Scientist: The target is a glyoxalase/fosfomycin resistance/dioxygenase domain-containing protein from the Bacteroidota/Chlorobiota group.

Target sequence: MESLSPNIFVKDINETIKFFHLLGFELVVTVPETGADLVWAMMAKGNVTMMFQTMASLGEELPDISRQDGASMLLYIKLKNIRAFFESVKDLVPVLKGLETTFYGATEFSIKDNNNYVLTFAEDE

Starting nanobody, numbered sequentially along its chain: QVQLVESGGGLVQAGGSLRLSCAASRRLPGEYWEAWFRQAPGKEREFVAKIGSESGKPTYGDSVKGRFTISRDKGKNTVYLQMDSLKPEDTAVYYCAALVLRRRGGLIDFDMYWGQGTQVTVSS

The predicted pose of the binder on its target:
Amino acid sequence: MESLSPNIFVKDINETIKFFHLLGFELVVTVPETGADLVWAMMAKGNVTMMFQTMASLGEELPDISRQDGASMLLYIKLKNIRAFFESVKDLVPVLKGLETTFYGATEFSIKDNNNYVLTFAEDE
Amino acid sequence: QVQLVESGGGLVQAGGSLRLSCAASRRLPGEYWEAWFRQAPGKEREFVAKIGSESGKPTYGDSVKGRFTISRDKGKNTVYLQMDSLKPEDTAVYYCAALVLRRRGGLIDFDMYWGQGTQVTVSS
């Protein structure tokens, strides 16, 4: 296995782009390539890539994929300088759990994105 | 499957210019984007520029806008990055990338290919 790129189903691509810009992600590509009626976007920060697709553009494909906000998953994202990152976002996004150190030596915090997906950011000691 | 090979890196004085090339080992299928990223020592990789197969419209990162130009020669399967007005802050390894659109029914996904990188060093 070489990488993982989640494809998250969302209601509004432009609102999701705005939210992930707050987390320091940059927009890389969209579908369509031009225009305002986006159905898919890829954003990246460092080595982390995220994809977002509208539920409407999926249509009836993969009926077993949940159409509910947030699904039944959590995204665990490793980074460096987590305390500075937390300070930069804590007043901009819904914080579910603030900074804490786990028994296995990681510093973590958790947020909820604009589509109710849970993101946990972690830095290993 | 697809191999990307960067060239044209080197040492240049501040204010100078370089042109990077990225050659693909074969024609990229379908709808795709070609992009440049860079990584300075101790920093995260950052987006530099991209160009899409359909529109040919370039997009640039804020730190390089107005100084760098991305272009493509479809006949040679090659993308270029013209870097002008170089600054010491532009010192980094520059990576070519290709993002190839995949559709599986209604699902949209990408294959992503990376070059090995080429060093650019801008001396003051």

Colleague: Every structure and binding verdict here comes from computed prediction, not measurement.

Scientist: Judge the nanobody edit p.Leu107Ile: does predicted binding drop?

Colleague: No, it holds steady. In CDR3, Leu107 rests against target Phe9, whereas isoleucine leans toward target Glu61 and Leu62. Binder Lys50 also loses its hydrogen bond to the backbone of target Val28. The new contacts may offset those lost, and the starting design remains the running best.

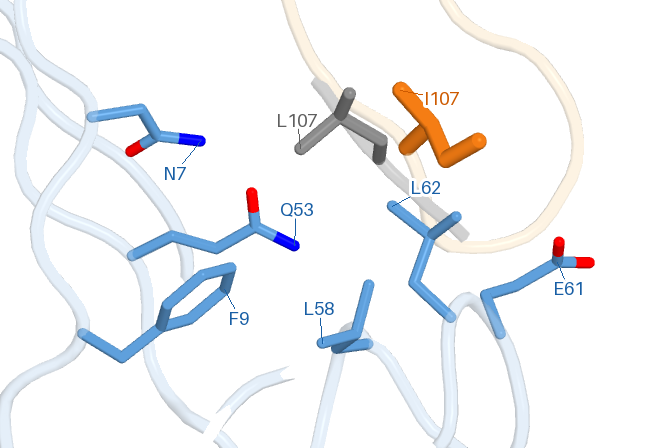
The p.Leu107Ile site, with the old side chain gray, the new one orange and target residues, including Phe9, Glu61 and Leu62, blue. Here and below, any dashes link polar atoms that lie close in one sampled model; the discussion ignores those that don't recur across predictions.

Scientist: Could you tell me whether p.Phe110Lys improves predicted affinity?

Colleague: No, it falls sharply. Phe110 in CDR3 lies against Trp40 and Met42 on a target strand, and with lysine the complex cannot be placed reliably. Putting a charge on that hydrophobic patch is probably costly, so phenylalanine stays.

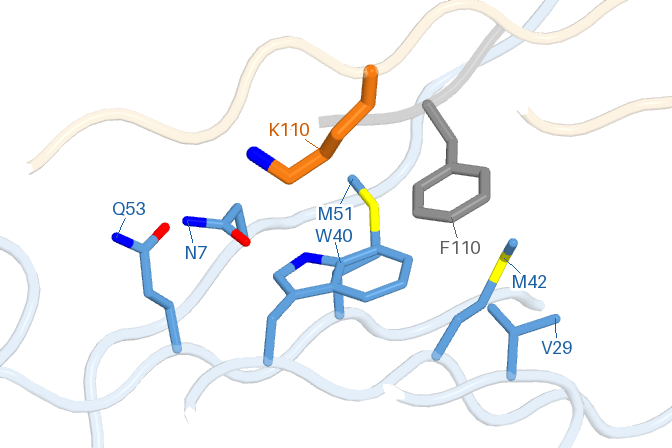
The p.Phe110Lys edit beside target Trp40 and Met42.

Scientist: How would you describe the impact of p.Leu101Ile on binding?

Colleague: Negligible, by prediction. This CDR3 residue keeps target Val31 and adds Trp40, while binder Trp33 gains target Thr30. In the framework, however, Glu44 loses its salt bridge to target Lys45, and Phe47 its backbone hydrogen bond to target Glu26. A similarly sized aliphatic group seems to serve equally well, and the edit is not kept.

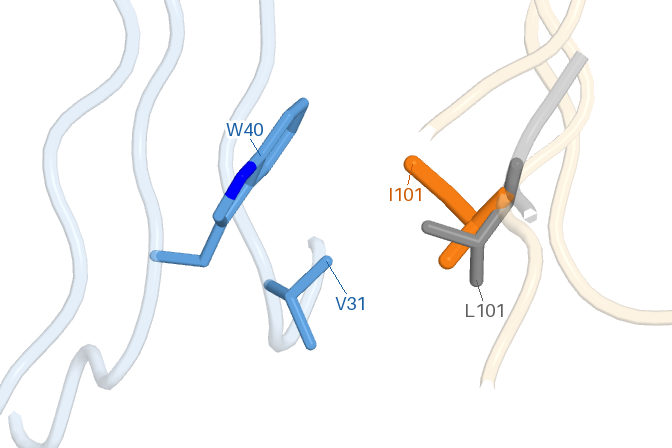
The p.Leu101Ile edit with target Val31 and Trp40.

Scientist: What is the expected outcome of p.Glu54Asn + p.Ile108Val relative to the running best?

Colleague: Likely impaired. Position 54 in CDR2 only grazes target Glu33 with either residue. In CDR3, Val108 still meets target Trp40 and Gln53 but lacks isoleucine's backbone hydrogen bond to target Asn7. That makes valine the likelier suspect, though this design cannot separate the edits. Neither is kept.

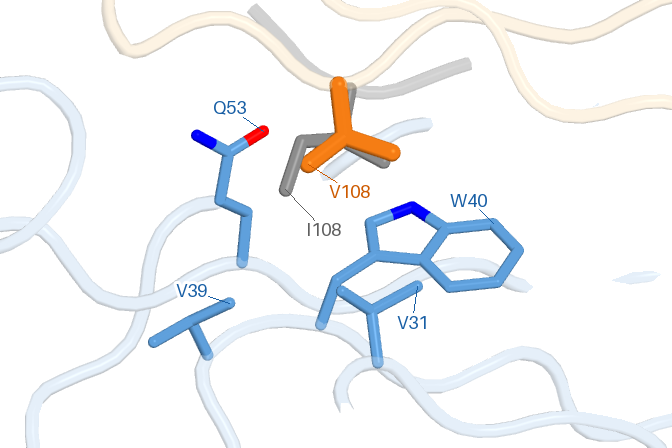
The p.Ile108Val edit among target Val31, Val39, Trp40 and Gln53.

Scientist: How does p.Glu54Arg alter the way the binder recognises the target?

Colleague: Predicted recognition is unchanged. Reversing a charge near target Glu33 might seem attractive, but arginine, like glutamate, hardly reaches it. The position appears too peripheral to matter, and Glu54 stays.

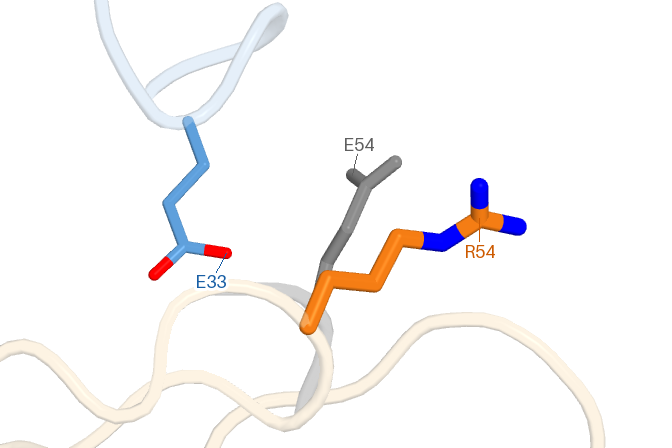
The p.Glu54Arg edit near target Glu33.

Scientist: Is binding worse or better with p.Ile108Val alone?

Colleague: Worse, in the prediction, so valine suffices to explain the earlier setback. Again the backbone bond to target Asn7 disappears while the one to Gln53 survives. Being a carbon shorter, valine may fill the space beside target Trp40 less well. Ile108 stays.

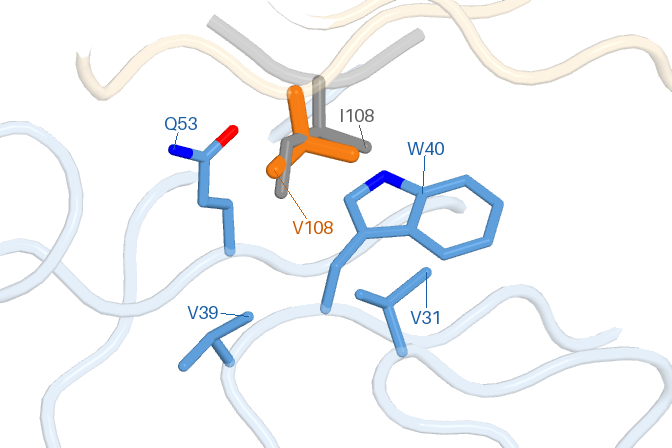
The p.Ile108Val edit facing target Trp40 and Gln53.

Scientist: Judge p.Leu101Asp + p.Gly106Leu: does predicted binding drop?

Colleague: Yes, steeply. Before, Leu101 touches target Val31 and the backbone of Gly106, also in CDR3, bonds to target Gln53. Afterwards no dependable arrangement emerges. Aspartate may be a poor neighbour for a hydrophobic valine, but Leu106 could also contribute. Both edits are discarded.

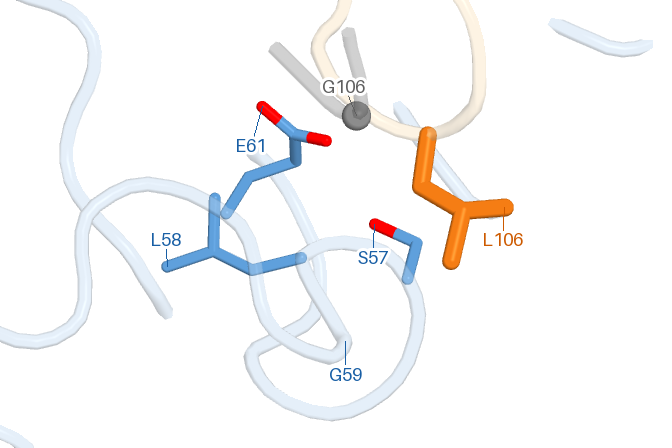
The p.Gly106Leu edit near target Ser57, Leu58, Gly59 and Glu61.

Scientist: Does p.Leu99Tyr improve predicted affinity?

Colleague: No, it is steady. The larger CDR3 side chain keeps target Val29 and Met42 and adds Val28. Binder Phe37, Leu107 and Phe110 gain contact with target Val28, Leu62 and Val31 respectively, but binder Ile108 loses its backbone bonds to target Asn7 and Gln53. Extra packing seems to be traded for hydrogen bonding, and Leu99 stays.

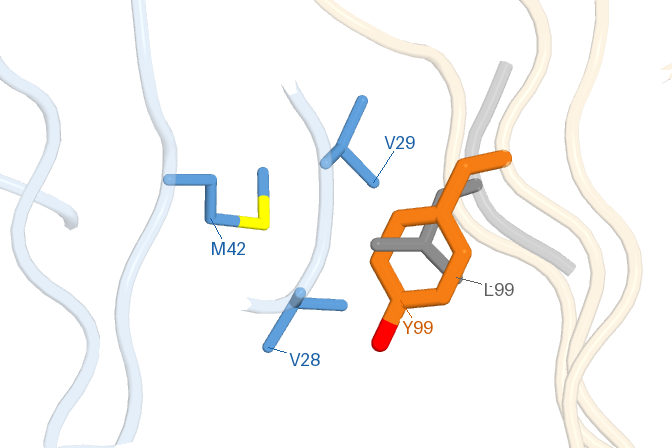
The p.Leu99Tyr edit with target Val28, Val29 and Met42.

Scientist: What impact does p.Ile108Tyr + p.Asp109Ile have?

Colleague: Probably negligible for predicted binding. Tyr108 keeps target Trp40 and Gln53 and spreads onto Val31 and Val39, though its backbone no longer bonds to Asn7. Its CDR3 neighbour Asp109 only brushes target Met51, and Ile109 finds no lasting partner. Binder Trp33 gains a hydrogen bond to target Glu33. Tyrosine's wider coverage may offset the lost bond, but neither edit is kept.

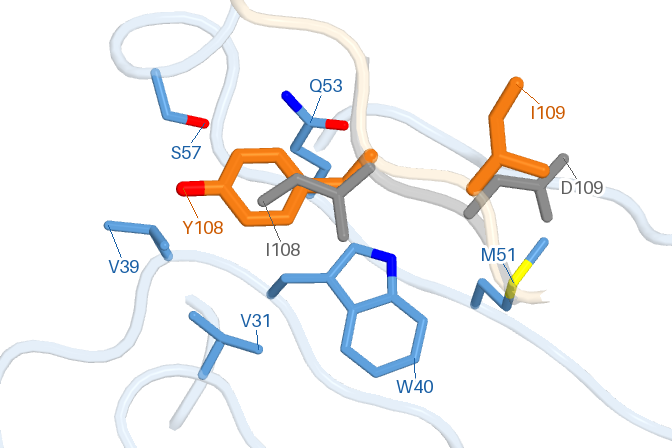
The p.Ile108Tyr + p.Asp109Ile edits near target Val31, Val39, Trp40, Met51 and Gln53.

Scientist: Report the expected outcome of p.Trp33Phe relative to the running best.

Colleague: Likely improved. Either ring at this CDR1 position sits against target Val29 and Glu33. Binder Phe47 gains contact with target Val28, while binder Lys50 loses its bond to that residue's backbone. The smaller ring may let the surfaces settle together, though the contacts offer no clear explanation. This design becomes the running best.

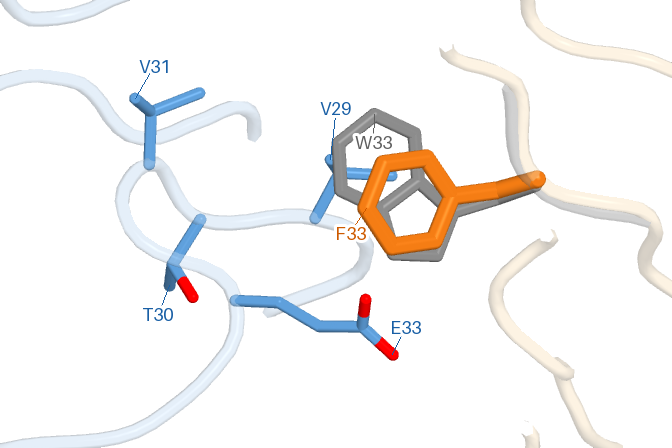
The p.Trp33Phe edit beside target Val29, Thr30, Val31 and Glu33.

Scientist: How does p.Ser55Asn alter recognition?

Colleague: It is predicted to be unchanged. Ser55 in CDR2 touches and hydrogen-bonds to Glu33 in a target loop, whereas asparagine makes no persistent contact. Binder Lys50 also slips off target Val28. These contacts appear dispensable, perhaps because water readily replaces an exposed hydrogen bond. Serine stays.

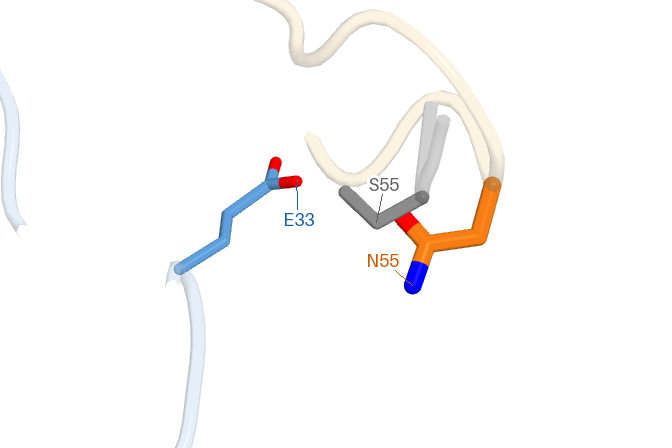
The p.Ser55Asn edit near target Glu33.

Scientist: Is binding worse or better with p.Gly106Arg?

Colleague: Better, as modelled. Glycine offers only its backbone bond to target Gln53. Arginine keeps that, adds a backbone bond to target Glu61, hydrogen-bonds to the backbone of target Ser57, and lies along Ser57, Leu58 and Glu61. Although binder Leu107 loses target Leu58, a polar side chain engaging this helix and loop plausibly explains the gain. Arg106 joins Phe33 in the running best.

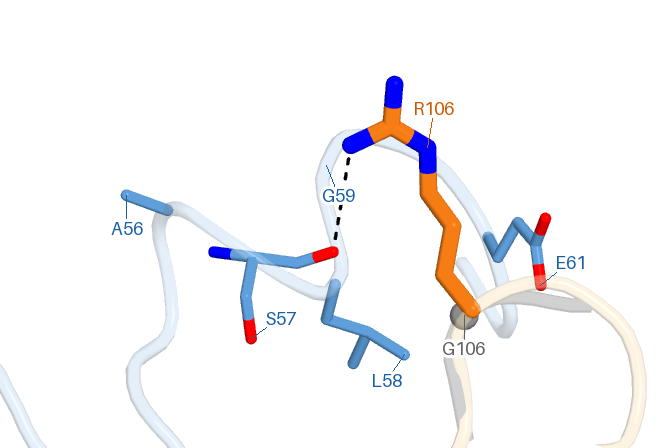
The p.Gly106Arg edit with target Ser57, Leu58 and Glu61.

Scientist: Judge p.Leu99Pro: does predicted binding drop?

Colleague: No, it holds steady. Leucine now touches only target Val29. Proline meets both Val29 and Met42, and binder Leu107 regains target Leu58. With leucine, tyrosine and proline all comparable, this position seems to accept varied shapes that offer a nonpolar surface. Leu99 stays.

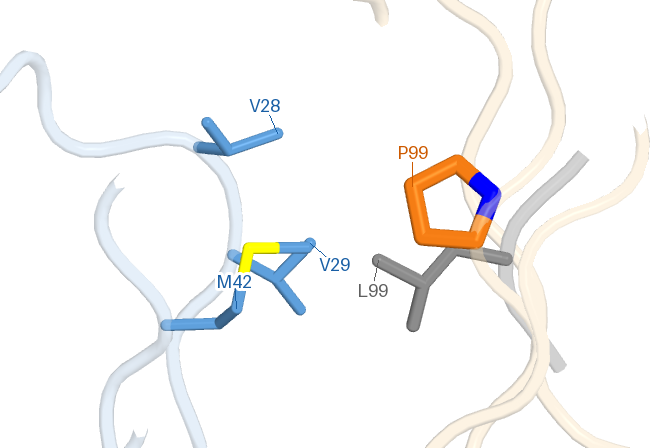
The p.Leu99Pro edit with target Val28, Val29 and Met42.

Scientist: Can you tell me whether p.Leu101Tyr improves predicted affinity?

Colleague: No, it drops a long way. Leu101 now sits against target Val31 and Trp40, and tyrosine keeps only Val31. The losses spread: binder Phe37 leaves target Val28, binder Phe47 loses its backbone bond to target Glu26, and binder Leu107 leaves target Phe9. Since isoleucine is tolerated here, the bulky ring probably fits badly and shifts the nanobody. Leucine stays.

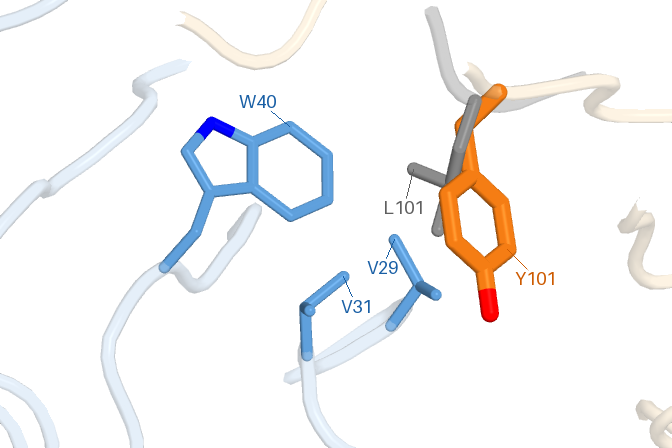
The p.Leu101Tyr edit beside target Val29, Val31 and Trp40.

Scientist: How would you describe the impact of p.Arg106Gly + p.Ile108Arg?

Colleague: Negative, according to the prediction. Glycine gives up target Ser57, Leu58 and Glu61. Arg108 adds contact with target Val39 but lacks the backbone bond that Ile108 now makes to target Trp40, and binder Leu107 loses target Phe9. Undoing the earlier gain at 106 could explain this by itself, so the cost of a charge at 108 is uncertain. Neither edit is kept.

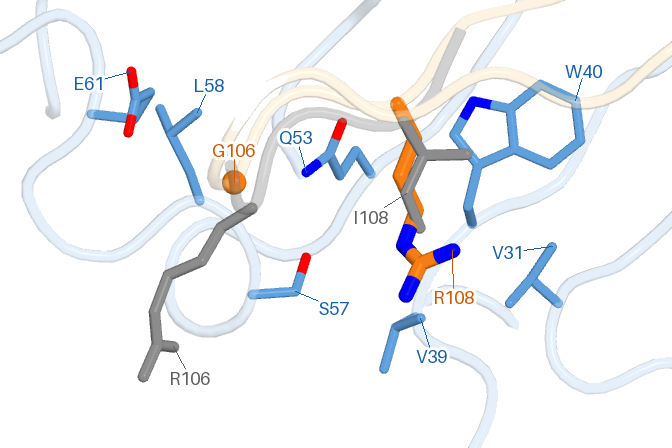
The p.Arg106Gly + p.Ile108Arg edits near target Val39, Trp40, Gln53, Ser57, Leu58 and Glu61.

Scientist: What is the expected outcome of p.Gly52Ser + p.Leu107Ala?

Colleague: Likely comparable to the running best. In CDR2, Gly52 scarcely meets target Glu33, while serine hydrogen-bonds to it. Ala107 gives up leucine's contacts with target Phe9 and Leu62 and only skims the surface. Binder Lys50 recovers its bond to the backbone of target Val28. The edits may cancel, or both may matter little, and neither is carried forward.

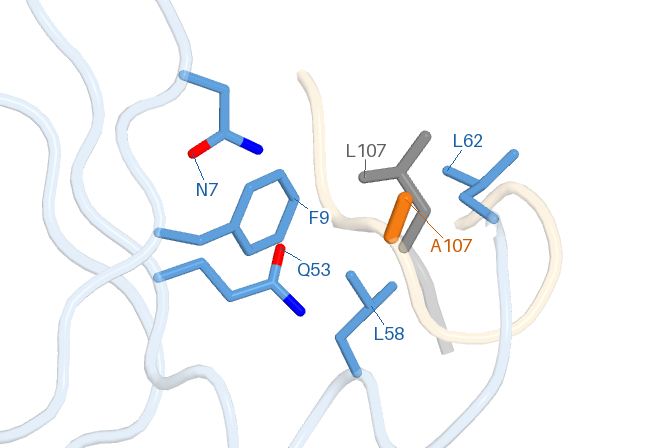
The p.Leu107Ala edit near target Phe9, Leu58 and Leu62.

Scientist: How does p.Arg106Asn + p.Phe110Met alter recognition?

Colleague: Predicted recognition improves. Asn106 keeps the backbone bonds to target Gln53 and Glu61, leaves Ser57 and hydrogen-bonds to the backbone of target Leu58 instead, so a positive charge seems unnecessary. Met110 keeps target Trp40 and Met42 and trades Ser5 and Met51 for Val29, perhaps because a flexible hydrophobic chain adapts well there.

Binder Lys50 regains the backbone of target Val28, binder Lys57 and Leu107 pick up target Thr34 and Leu58 respectively, and binder Leu99 loses target Val29. The credit cannot be divided between the edits, and both enter the running best.

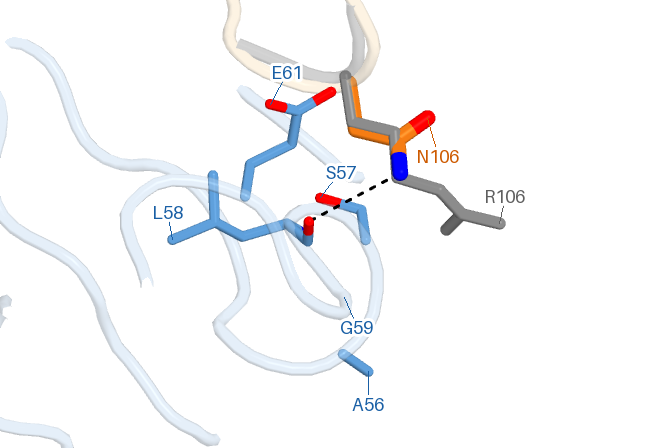
The p.Arg106Asn edit with target Ser57, Leu58 and Glu61.

Scientist: Is binding worse or better with p.Gly105Tyr + p.Ile108Met?

Colleague: The prediction says worse. In CDR3, Tyr105 rests on target Glu61, which glycine hardly reaches. Met108 retains isoleucine's contacts and adds target Val39, while binder Met112 gains target Met42 and binder Leu107 loses target Leu58. These mostly added contacts do not explain the decline, and neither edit can be singled out. Both are dropped.

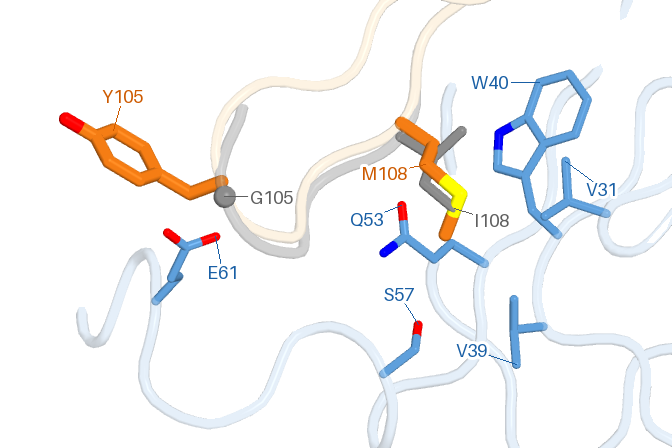
The p.Gly105Tyr + p.Ile108Met edits near target Val39, Trp40, Gln53 and Glu61.

Scientist: Which design is best overall?

Colleague: The one carrying p.Trp33Phe + p.Gly106Asn + p.Phe110Met. Its predicted binding is far better than the starting design's, with moderate confidence in the modelled interface.

Its sequence is: QVQLVESGGGLVQAGGSLRLSCAASRRLPGEYFEAWFRQAPGKEREFVAKIGSESGKPTYGDSVKGRFTISRDKGKNTVYLQMDSLKPEDTAVYYCAALVLRRRGNLIDMDMYWGQGTQVTVSS

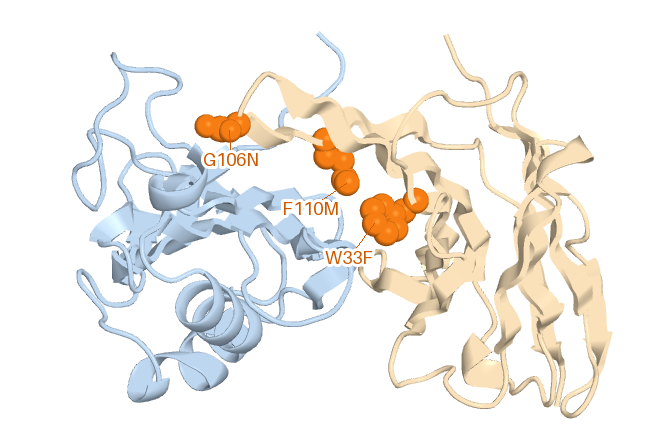
The whole final complex, with the target pale blue, the binder pale orange and side chains that differ from the start shown as orange spheres.

Scientist: What does this target want from a binder?

Colleague: The predictions favor hydrophobic CDR3 side chains over the target's strand residues Val29, Val31, Trp40 and Met42. That means leucine or isoleucine at binder position 101, methionine or phenylalanine at 110, and isoleucine at 108, whose backbone bonds to target Asn7, Trp40 and Gln53. At 106 they favor a polar residue, asparagine or arginine, that reaches the target backbone around Ser57 and Leu58. In CDR1, phenylalanine is preferred to tryptophan at 33.

Framework residues Phe37, Glu44, Arg45 and Phe47 also make contact, but their preferences are untested. Binder positions 54, 55, 99 and 107 appear forgiving. The predictions argue against lysine at 110, tyrosine at 101 and valine at 108, and less certainly against a charge at 101 or 108, where the evidence comes only from paired edits.